# Reading a Binder Against CyaY, One Swap at a Time

Let us begin with the surface that the binder covers. The target is the iron-sulfur cluster assembly protein CyaY from *Colwellia*. The covered patch is mostly the face of a β-sheet, with greasy side chains, an exposed tryptophan, and both positive and negative charges, bordered by a short stretch of helix and some loops. The binder is a 94-residue minibinder that meets it with two helices. Every structure and every outcome here is computed, not measured, so treat each as a model's expectation.

Target sequence: MNDSQYNLLADEIILQIEEAIEDCGTDIDYEGVGGMLTLTFKSGSKVIINKQAPLQEIWVATKFNGHHFQCEDGQWTDKRGGGELWQFLSKAISIQADTEITISAG

Starting binder sequence: NELISEEALEQILEEMQQFLQNVLKVLEKLDDEELEDFILEWVKDNFEDLFERLAPKMSEEQKKRFREVIERLAEEMEEFREEQKEERRRRRRR

The two are predicted to dock like this:
Amino acid sequence: MNDSQYNLLADEIILQIEEAIEDCGTDIDYEGVGGMLTLTFKSGSKVIINKQAPLQEIWVATKFNGHHFQCEDGQWTDKRGGGELWQFLSKAISIQADTEITISAG
Amino acid sequence: NELISEEALEQILEEMQQFLQNVLKVLEKLDDEELEDFILEWVKDNFEDLFERLAPKMSEEQKKRFREVIERLAEEMEEFREEQKEERRRRRRR
Repeated sequence: MNDSQYNLLADEIILQIEEAIEDCGTDIDYEGVGGMLTLTFKSGSKVIINKQAPLQEIWVATKFNGHHFQCEDGQWTDKRGGGELWQFLSKAISIQADTEITISAG
Repeated sequence: NELISEEALEQILEEMQQFLQNVLKVLEKLDDEELEDFILEWVKDNFEDLFERLAPKMSEEQKKRFREVIERLAEEMEEFREEQKEERRRRRRR
């Protein structure tokens, strides 16, 4: 995957996450700065999603752990235990928002 | 194992530095010491994890350079913490 393909896919997933957070029905603030998307929960805790272009990855850190996701065949996965990105985010967000939330690309 | 190129390493190190600068800008506007500490620890852990993930793909010289950048960025985070503590003291003493 070349740099242009990576940036297109990474920008797309960041936008999809923002849209999913707006649509999830729970009060979660988000802010984007220079390729970094920060989610802020009522507790004050954070989830940070960051583009890592040199590795062609998306970095995600929660209050408890962090994983690095790679895009293969249109799916973002972390081979080191994070699994599929949307499932990982849904789990982390549900814990930090203290309510069950499922988000997806659409 | 395939070694990363010098160009790829340089770009990774530059992005680490830019990432920290973006985080520090967010933290300057935040008046919450506990949250500031959490975020800075996360950044530090992230840099260490990145080093561990890339270490099999780096030469000994590349590892040394990577570690030097991690140390410099950690010092910058400590300086930021000290500056924030001083600023909070000044506001409370007034």

Binder helix 1 sets Ile12 near the target's Pro54 and Leu55, and Phe19 against Met36 and Asn50. Helix 2 brings Trp42 to the target's Ile48 and Ala61, Asn46 to Trp59, and Arg53 to Glu57. Each candidate alters the working design, which is replaced only when a candidate is predicted to beat it.

## 1. Leucine in place of Gln11, aspartate in place of Glu15

I need your help checking something: with both swaps on helix 1, is this candidate a better binder than the working design?

Prediction: no, the two are about on par, and the working design stays.

Gln11 and Glu15 both rest on the target's Pro54. Neither replacement keeps a steady contact there. Perhaps these edge contacts contribute little, since losing both costs nothing noticeable.

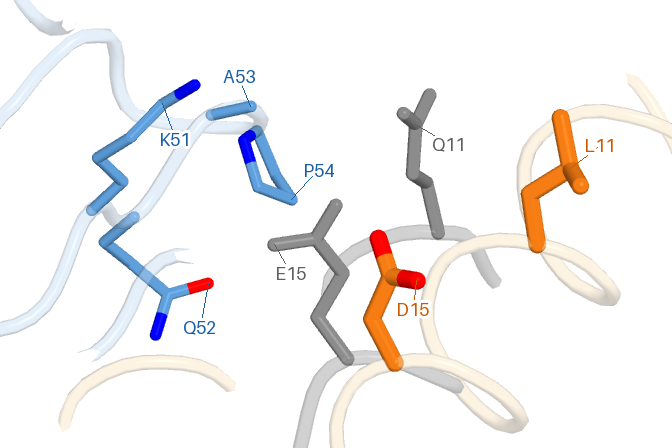
Leucine in place of Gln11 and aspartate in place of Glu15, near the target's Lys51, Gln52, Ala53 and Pro54; old side chains are gray, new ones orange and target residues blue. Here and below, any dashes link polar atoms that lie close in one sampled model; a bond that most other predictions lack is treated as absent in the text.

## 2. Methionine in place of Ile12, aspartate in place of Glu15

Are these helix 1 swaps, taken together, harmful or helpful to the complex?

Prediction: neither; the pair is roughly neutral, and the working design is unchanged.

Ile12 touches the target's Pro54 and Leu55, and Glu15 touches Pro54. The model gives no reliable placement for the new side chains, so contacts cannot be compared. Methionine is, like isoleucine, hydrophobic, which may be why little changes.

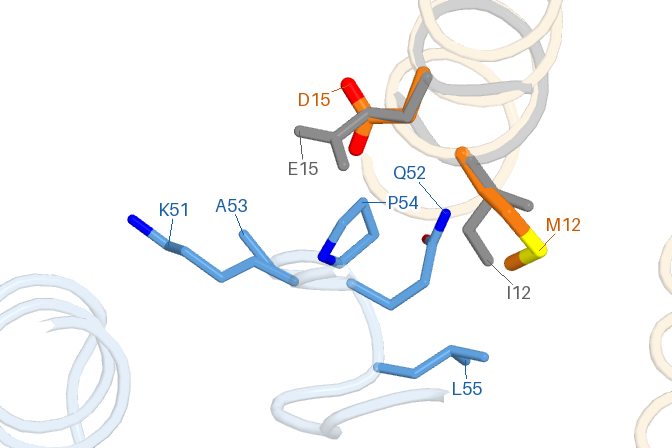
Methionine in place of Ile12 and aspartate in place of Glu15, laid onto the earlier design's pose, with the target's Lys51 to Leu55.

## 3. Serine in place of Asn46

Now a single swap in the middle of helix 2. Does it make this a weaker binder of the target?

Prediction: not weaker; far stronger, in fact. Serine is carried forward.

Asn46 lies against the target's Trp59. Ser46 keeps that contact and adds a hydrogen bond to His68. Around it, the binder's Phe19 now reaches Trp59, Phe38 reaches Phe64 and Trp42 reaches Gly66, while Val23 lets go of Met36. A plausible reading is that the smaller side chain lets its neighbors settle closer.

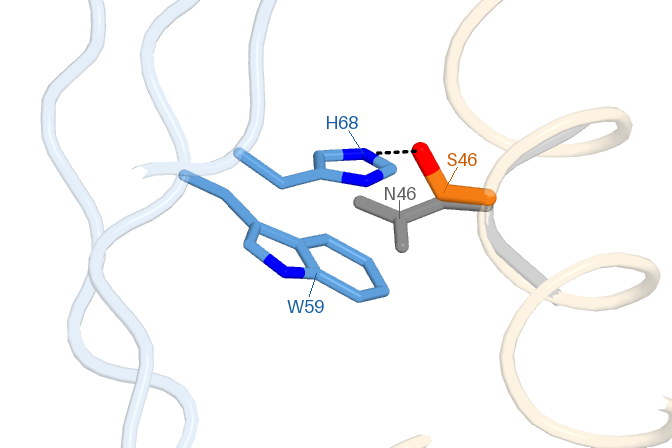
Serine in place of Asn46, with the old binder laid onto the new pose, beside the target's Trp59 and His68.

## 4. Asparagine in place of Ser46, lysine in place of Arg53

Rank this candidate, with two swaps on helix 2, against the working design: which binds the target more strongly?

Prediction: the working design, by a wide margin, so it stays.

Asn46 still touches the target's Trp59 and hydrogen-bonds to His68. Lys53 keeps the salt bridge to Glu57 and adds contact with Leu55. Elsewhere, Glu15 loses Pro54 and Phe19 loses Trp59. Those losses may contribute, but the local contacts hardly account for so large a drop, and the two swaps cannot be separated.

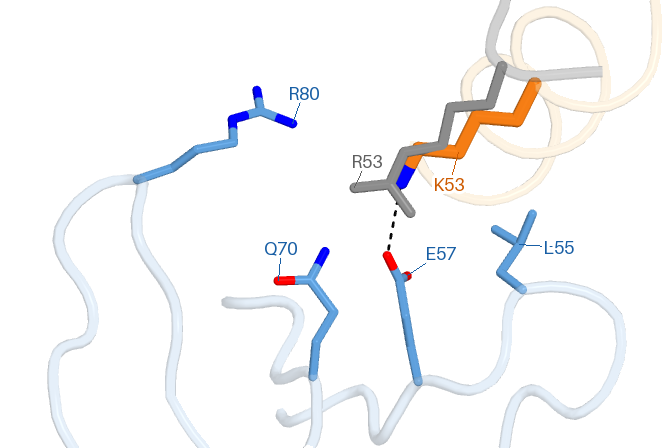
Lysine in place of Arg53, near the target's Leu55, Glu57, Gln70 and Arg80.

## 5. Threonine in place of Asn22, alanine in place of Val26

Back to helix 1. Is this candidate the better binder?

Prediction: no, it is much the poorer one, and the working design holds.

Thr22 still meets the target's Met36, as Asn22 does. Val26 packs against Thr38, Lys46 and Ile48, whereas Ala26 only grazes the first two. Phe19 also loses Met36. Alanine's smaller side chain probably leaves the surface less well filled, though threonine may share the blame.

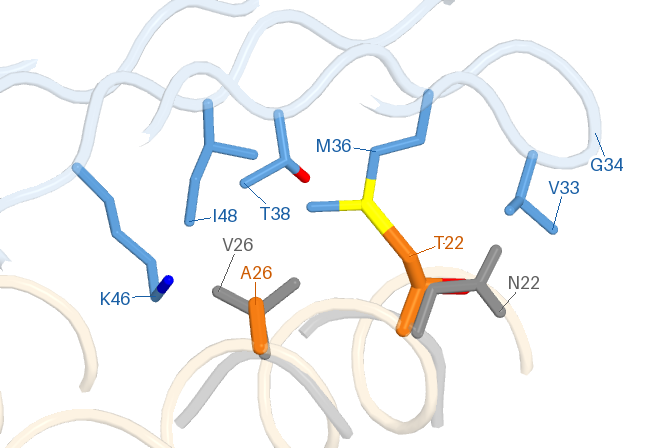
Alanine in place of Val26 and threonine in place of Asn22, with the target's Val33, Gly34, Met36, Thr38, Lys46 and Ile48.

## 6. Tryptophan in place of Asn22

What if position 22 becomes large and aromatic: harmful or helpful?

Prediction: harmful, plainly so. Asn22 remains.

Trp22 touches the target's Met36, just as Asn22 does. Yet Phe19 gives up Met36 and Glu15 gives up Pro54. The bulky ring may be crowding its neighbors rather than adding new contact.

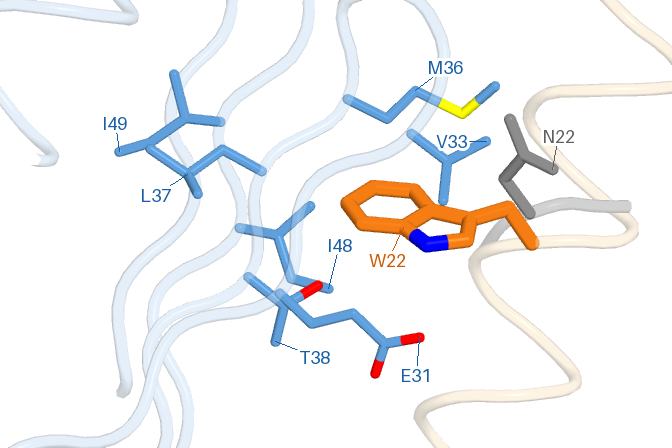
Tryptophan in place of Asn22, with nearby target residues including Val33, Met36, Thr38 and Ile48.

## 7. Tyrosine in place of Glu15, threonine in place of Val26, phenylalanine in place of Leu50

Two swaps sit on helix 1 and one on helix 2. Would you expect a weaker binder?

Prediction: yes, a far weaker one, and nothing is carried forward.

In the working design, Glu15 touches the target's Pro54, Val26 covers Thr38, Lys46 and Ile48, and Leu50 meets Leu55. The model does not place the replacements reliably, so the contacts cannot say which swap matters most. Threonine's added polarity at a greasy contact is one possible cost.

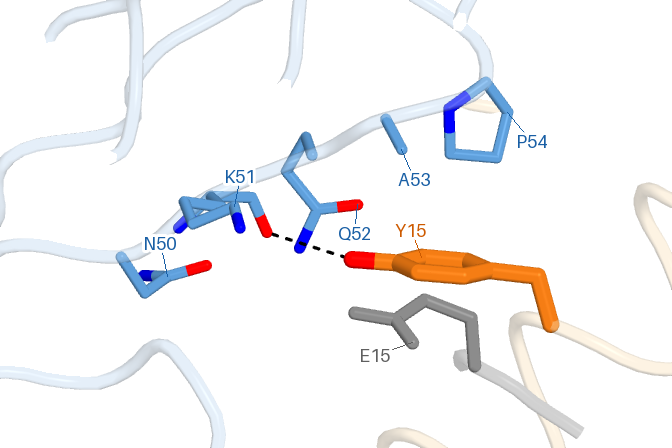
Tyrosine in place of Glu15, with the target's Asn50, Lys51, Gln52, Ala53 and Pro54.

## 8. Leucine in place of Phe19

Phe19 on helix 1 spans the target's Met36, Asn50 and Trp59. Which binds more strongly, the leucine candidate or the working design?

Prediction: the working design; the candidate is plainly weaker.

Leu19 keeps Asn50 and Trp59 but loses Met36. Leucine is smaller and has no aromatic ring, so it likely covers less of this greasy patch.

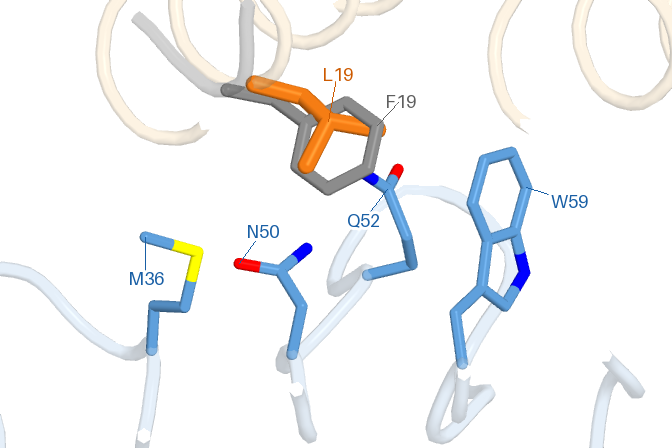
Leucine in place of Phe19, with the target's Met36, Asn50, Gln52 and Trp59.

## 9. Phenylalanine in place of Asn22

Position 22 again, with a smaller aromatic than tryptophan. Is this the better binder?

Prediction: no, it is far poorer, and Asn22 stays.

Phe22 holds on to the target's Met36, but the neighboring Phe19 loses it. As with tryptophan, crowding beside Phe19 is a reasonable suspicion.

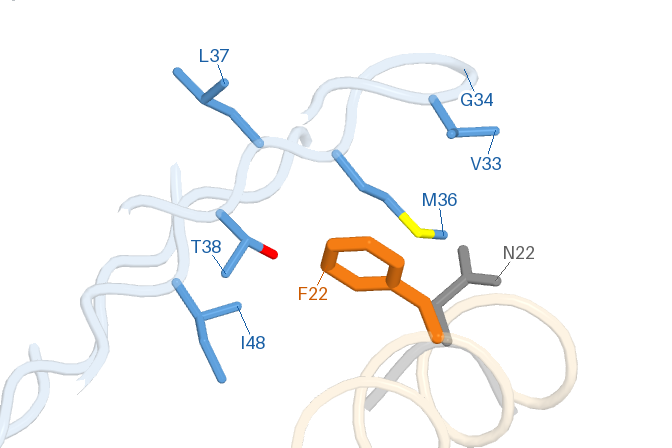
Phenylalanine in place of Asn22, with the target's Val33, Gly34, Met36, Leu37, Thr38 and Ile48.

## 10. Proline in place of Glu15, glutamate in place of Leu30, lysine in place of Ile39

These swaps fall on helix 1, the connecting loop and helix 2. Harmful or helpful?

Prediction: harmful, and severely. The working design stands.

Pro15 loses the target's Pro54, and Glu30 loses Leu30's faint touch on Gly44. Lys39 trades Ile39's packing on Ile48 for a hydrogen bond to the backbone of Thr62. Trp42 gains a hydrogen bond to the backbone of Gly66, but Phe19 loses Met36 and Val26 loses Thr38. Proline commonly disrupts helices, which may matter here, but the three effects are not isolated.

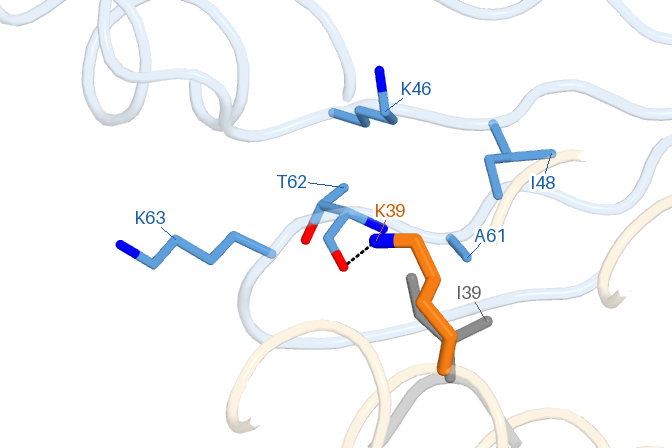
Lysine in place of Ile39, with the target's Lys46, Ile48, Ala61, Thr62 and Lys63.

## 11. Tryptophan in place of Phe19, valine in place of Ile39

One swap per helix, each greasy for greasy. Does the binder weaken?

Prediction: yes, by a lot, so both original residues stay.

Phe19 covers the target's Met36, Asn50 and Trp59, and Ile39 covers Ile48. Without a dependable placement for Trp19 or Val39, the contacts offer no explanation. A change in size at either position could be at fault.

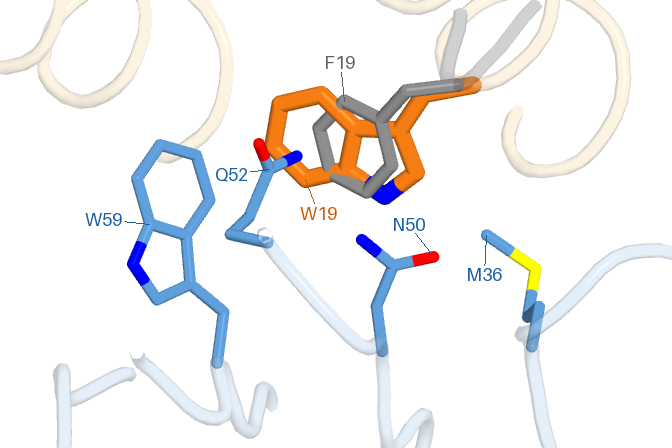
Tryptophan in place of Phe19, with the target's Met36, Asn50, Gln52 and Trp59.

## 12. Methionine in place of Arg53

Arg53, on helix 2, forms a salt bridge with the target's Glu57, although it also sits near the like-charged Arg80. Which is stronger, this candidate or the working design?

Prediction: the working design, by a large margin.

Met53 has no reliable modelled position. Still, methionine carries no charge, so it cannot form the salt bridge, and that loss probably outweighs any relief from Arg80.

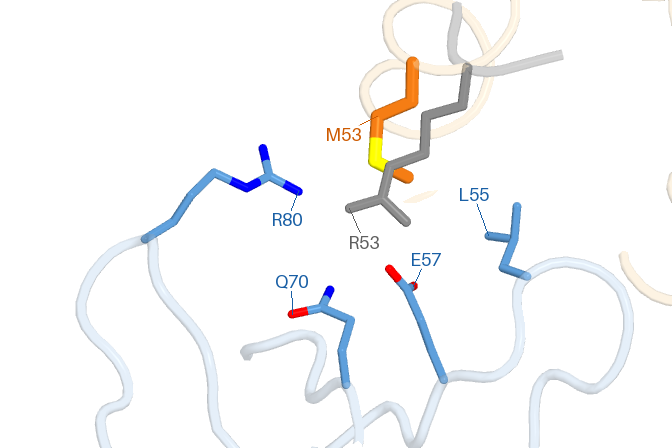
Methionine in place of Arg53, with the target's Leu55, Glu57, Gln70 and Arg80.

## 13. Arginine in place of Ile12, phenylalanine in place of Leu35, leucine in place of Phe38

Does this trio, one swap on helix 1 and two on helix 2, give a better binder?

Prediction: no, a far poorer one. The working design is kept.

Arg12 only brushes the target's Pro54, which Ile12 packs against. Phe35 actually gains, adding Lys46 and Ile48 to Lys63. Leu38 keeps Phe64 but loses Asn65, and Val26 loses Thr38. Placing a charge where Ile12 makes greasy contact may hurt, though no single swap can be blamed.

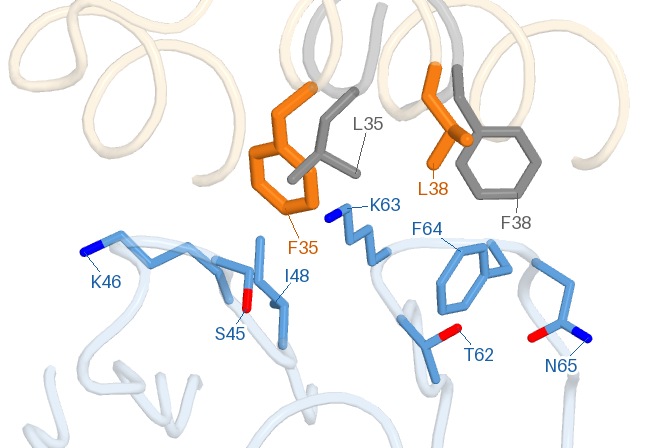
Phenylalanine in place of Leu35 and leucine in place of Phe38, with nearby target residues including Lys46, Ile48, Lys63, Phe64 and Asn65.

## 14. Valine in place of Leu30, aspartate in place of Leu35, methionine in place of Ile39

Now the loop and the start of helix 2 change together. Harmful or helpful?

Prediction: helpful, and by a large margin. All three swaps enter the working design.

Val30 packs on the target's Lys46, where Leu30 barely reached Gly44. Asp35 keeps Leu35's contact with Lys63 and adds a salt bridge. Met39 keeps Ile48 and adds Ala61, while Phe19 gains Ile48. Opposite charges meeting at Lys63 are a likely contributor, but the credit belongs to the set.

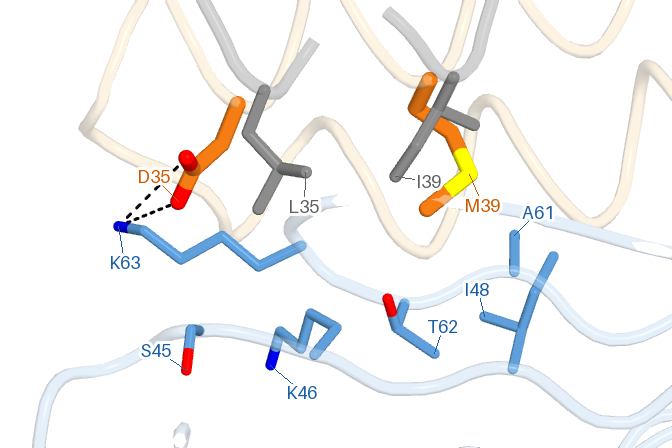
Aspartate in place of Leu35 and methionine in place of Ile39, with the target's Ser45, Lys46, Ile48, Ala61, Thr62 and Lys63.

## 15. Histidine in place of Asn22, arginine in place of Ser46

Would these swaps, one on each helix, make the binder weaker?

Prediction: yes, far weaker. Neither is adopted.

His22 keeps the target's Met36 and adds Val33. Arg46 stays on Trp59 but loses Ser46's hydrogen bond to His68. Phe19 and Val26 both lose Ile48, and Met39 loses Ala61. The larger side chains may be disturbing their neighbors, though which one does so is unresolved.

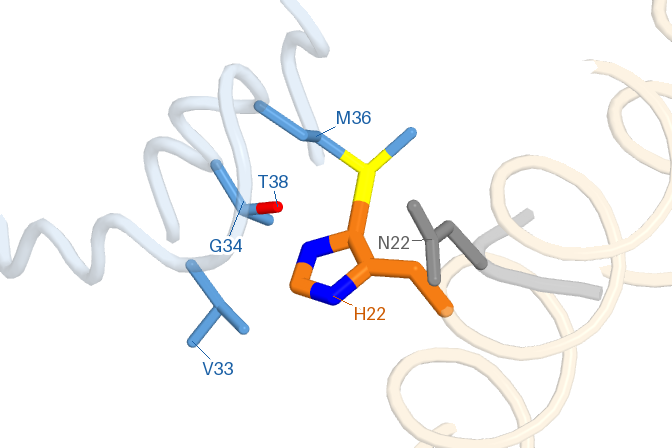
Histidine in place of Asn22, with the target's Val33, Gly34, Met36 and Thr38.

## 16. Leucine in place of Trp42, asparagine in place of Ser46

Trp42, on helix 2, touches the target's Trp59, Val60, Ala61, Gly66 and His68, and hydrogen-bonds to the backbone of Gly66. Which ranks higher, the candidate or the working design?

Prediction: the candidate, by a plain margin, and it becomes the working design.

Leu42 keeps Trp59, Ala61 and Gly66 and gains Asn65, but gives up the rest. Asn46 stays on Trp59 and hydrogen-bonds to both Gln52 and His68. Val23 gains Ile48, while Phe19 and Val26 lose it and Glu15 loses Pro54. The extra polar contact may help offset the losses; the swaps are not tested apart.

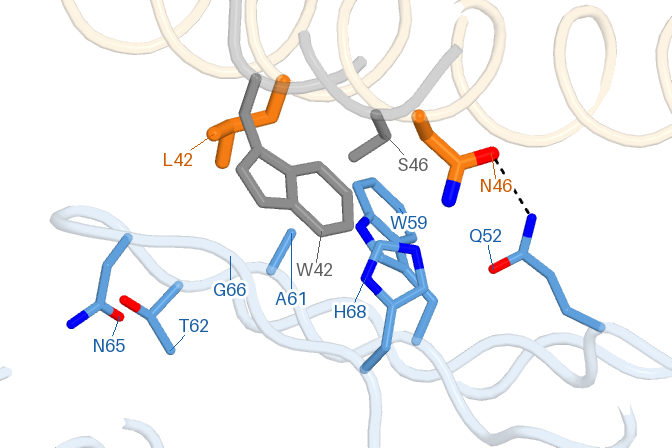
Leucine in place of Trp42 and asparagine in place of Ser46, with nearby target residues including Gln52, Trp59, Ala61, Asn65 and His68.

## 17. Tyrosine in place of Leu42, alanine in place of Val43, threonine in place of Asn46

Three swaps cluster on helix 2. Is the result a better binder?

Prediction: no, a much poorer one, so the working design remains.

The whole pose shifts. Tyr42 moves onto the target's Ile48, Asn50 and Ala61, with a hydrogen bond to Asn50, but leaves Trp59, Asn65 and Gly66. Ala43 loses a faint touch on Trp59. Thr46 keeps Trp59 but neither hydrogen bond. Lys29 does gain a salt bridge with the target's Glu31, yet Phe19 loses Trp59. Tyrosine's bulk may drive the shift, though the trio leaves that open.

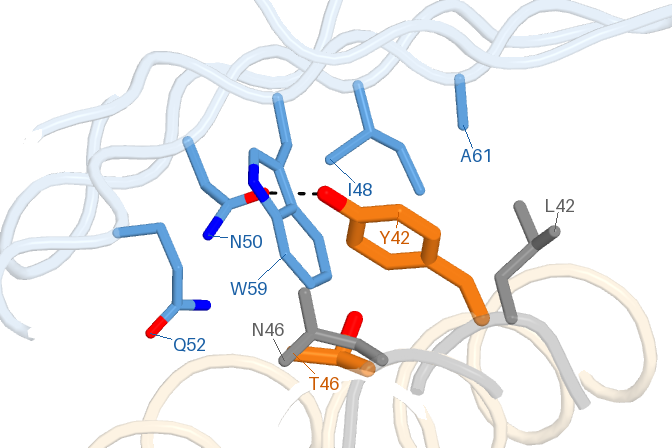
Tyrosine in place of Leu42 and threonine in place of Asn46, with the old binder laid onto the new pose, near the target's Ile48, Asn50, Gln52, Trp59 and Ala61.

## 18. Valine in place of Met39, leucine in place of Asn46

Two more helix 2 swaps: harmful or helpful?

Prediction: harmful, plainly. Met39 and Asn46 stay.

Val39 only grazes the target's Ile48 and loses Ala61. Leu46 packs on Gln52 and Trp59 but drops the hydrogen bonds to Gln52 and His68, which a hydrocarbon side chain cannot make. Either change could account for the loss.

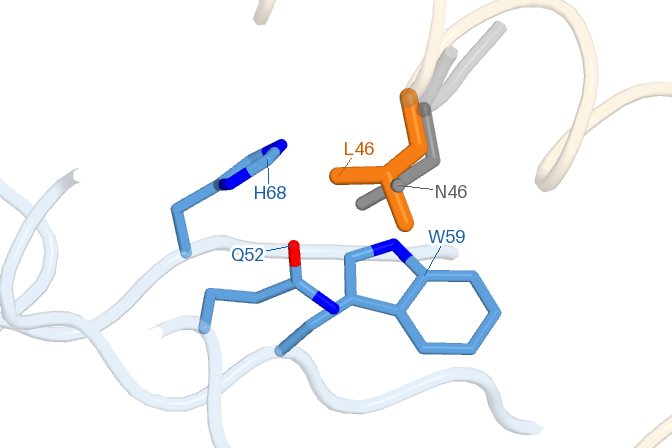
Leucine in place of Asn46, with the target's Gln52, Trp59 and His68.

## 19. Leucine in place of Met58

Last, a loop residue of the binder. Does this swap weaken it?

Prediction: not weaker, just about equivalent, so the working design stands.

Neither Met58 nor Leu58 has a steady contact with the target. One greasy residue replaces another away from the interface, which fits the flat result.

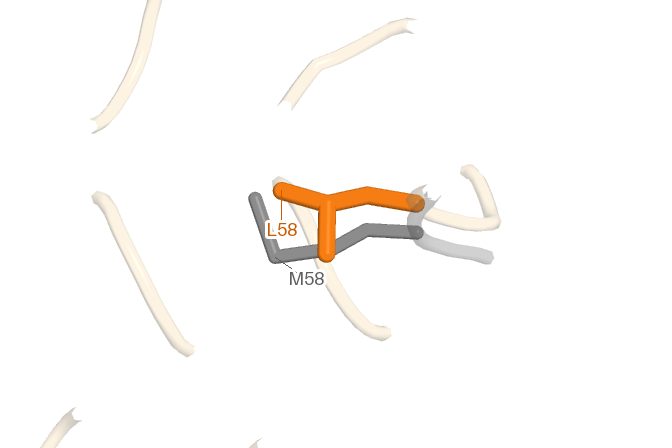
Leucine in place of Met58, with no target residue close enough to be drawn.

## What this target wants from a binder

The best design overall is the one adopted at candidate 16, predicted to bind far more strongly than the start. It differs from the start at four positions: Val30, Asp35, Met39 and Leu42. Position 46 has gone from asparagine to serine and back.

Final binder sequence: NELISEEALEQILEEMQQFLQNVLKVLEKVDDEEDEDFMLELVKDNFEDLFERLAPKMSEEQKKRFREVIERLAEEMEEFREEQKEERRRRRRR

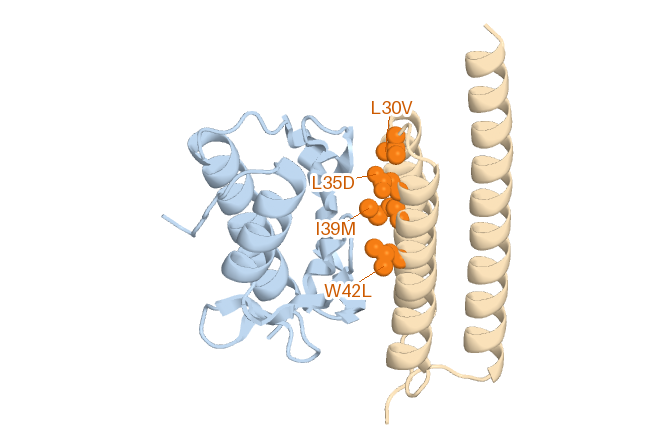
The whole final complex, with the target pale blue, the binder pale orange, and the side chains that differ from the start shown as orange spheres.

On helix 1, the predictions favor phenylalanine at 19, facing the target's Met36, Asn50 and Trp59; leucine alone weakens it. They favor asparagine at 22, where tryptophan and phenylalanine each do harm alone. Valine at 26 looks worth keeping, though its replacements were only tried in company. Position 15 seems tolerant of aspartate.

On helix 2, the predictions favor a positive charge at 53 opposite Glu57, with arginine the safest choice: methionine alone is costly, and lysine fails only alongside another swap. Position 46 suits a small or medium polar side chain that can hydrogen-bond to His68, and the better choice between serine and asparagine may depend on its neighbors. Aspartate at 35 opposite Lys63, methionine at 39 over Ile48 and Ala61, and leucine at 42 near Trp59 all belong to favored combinations, so their separate worth is unknown.

What to avoid, then? Large aromatics at 22, loss of charge at 53, and, more tentatively, a side chain at 46 that gives up His68.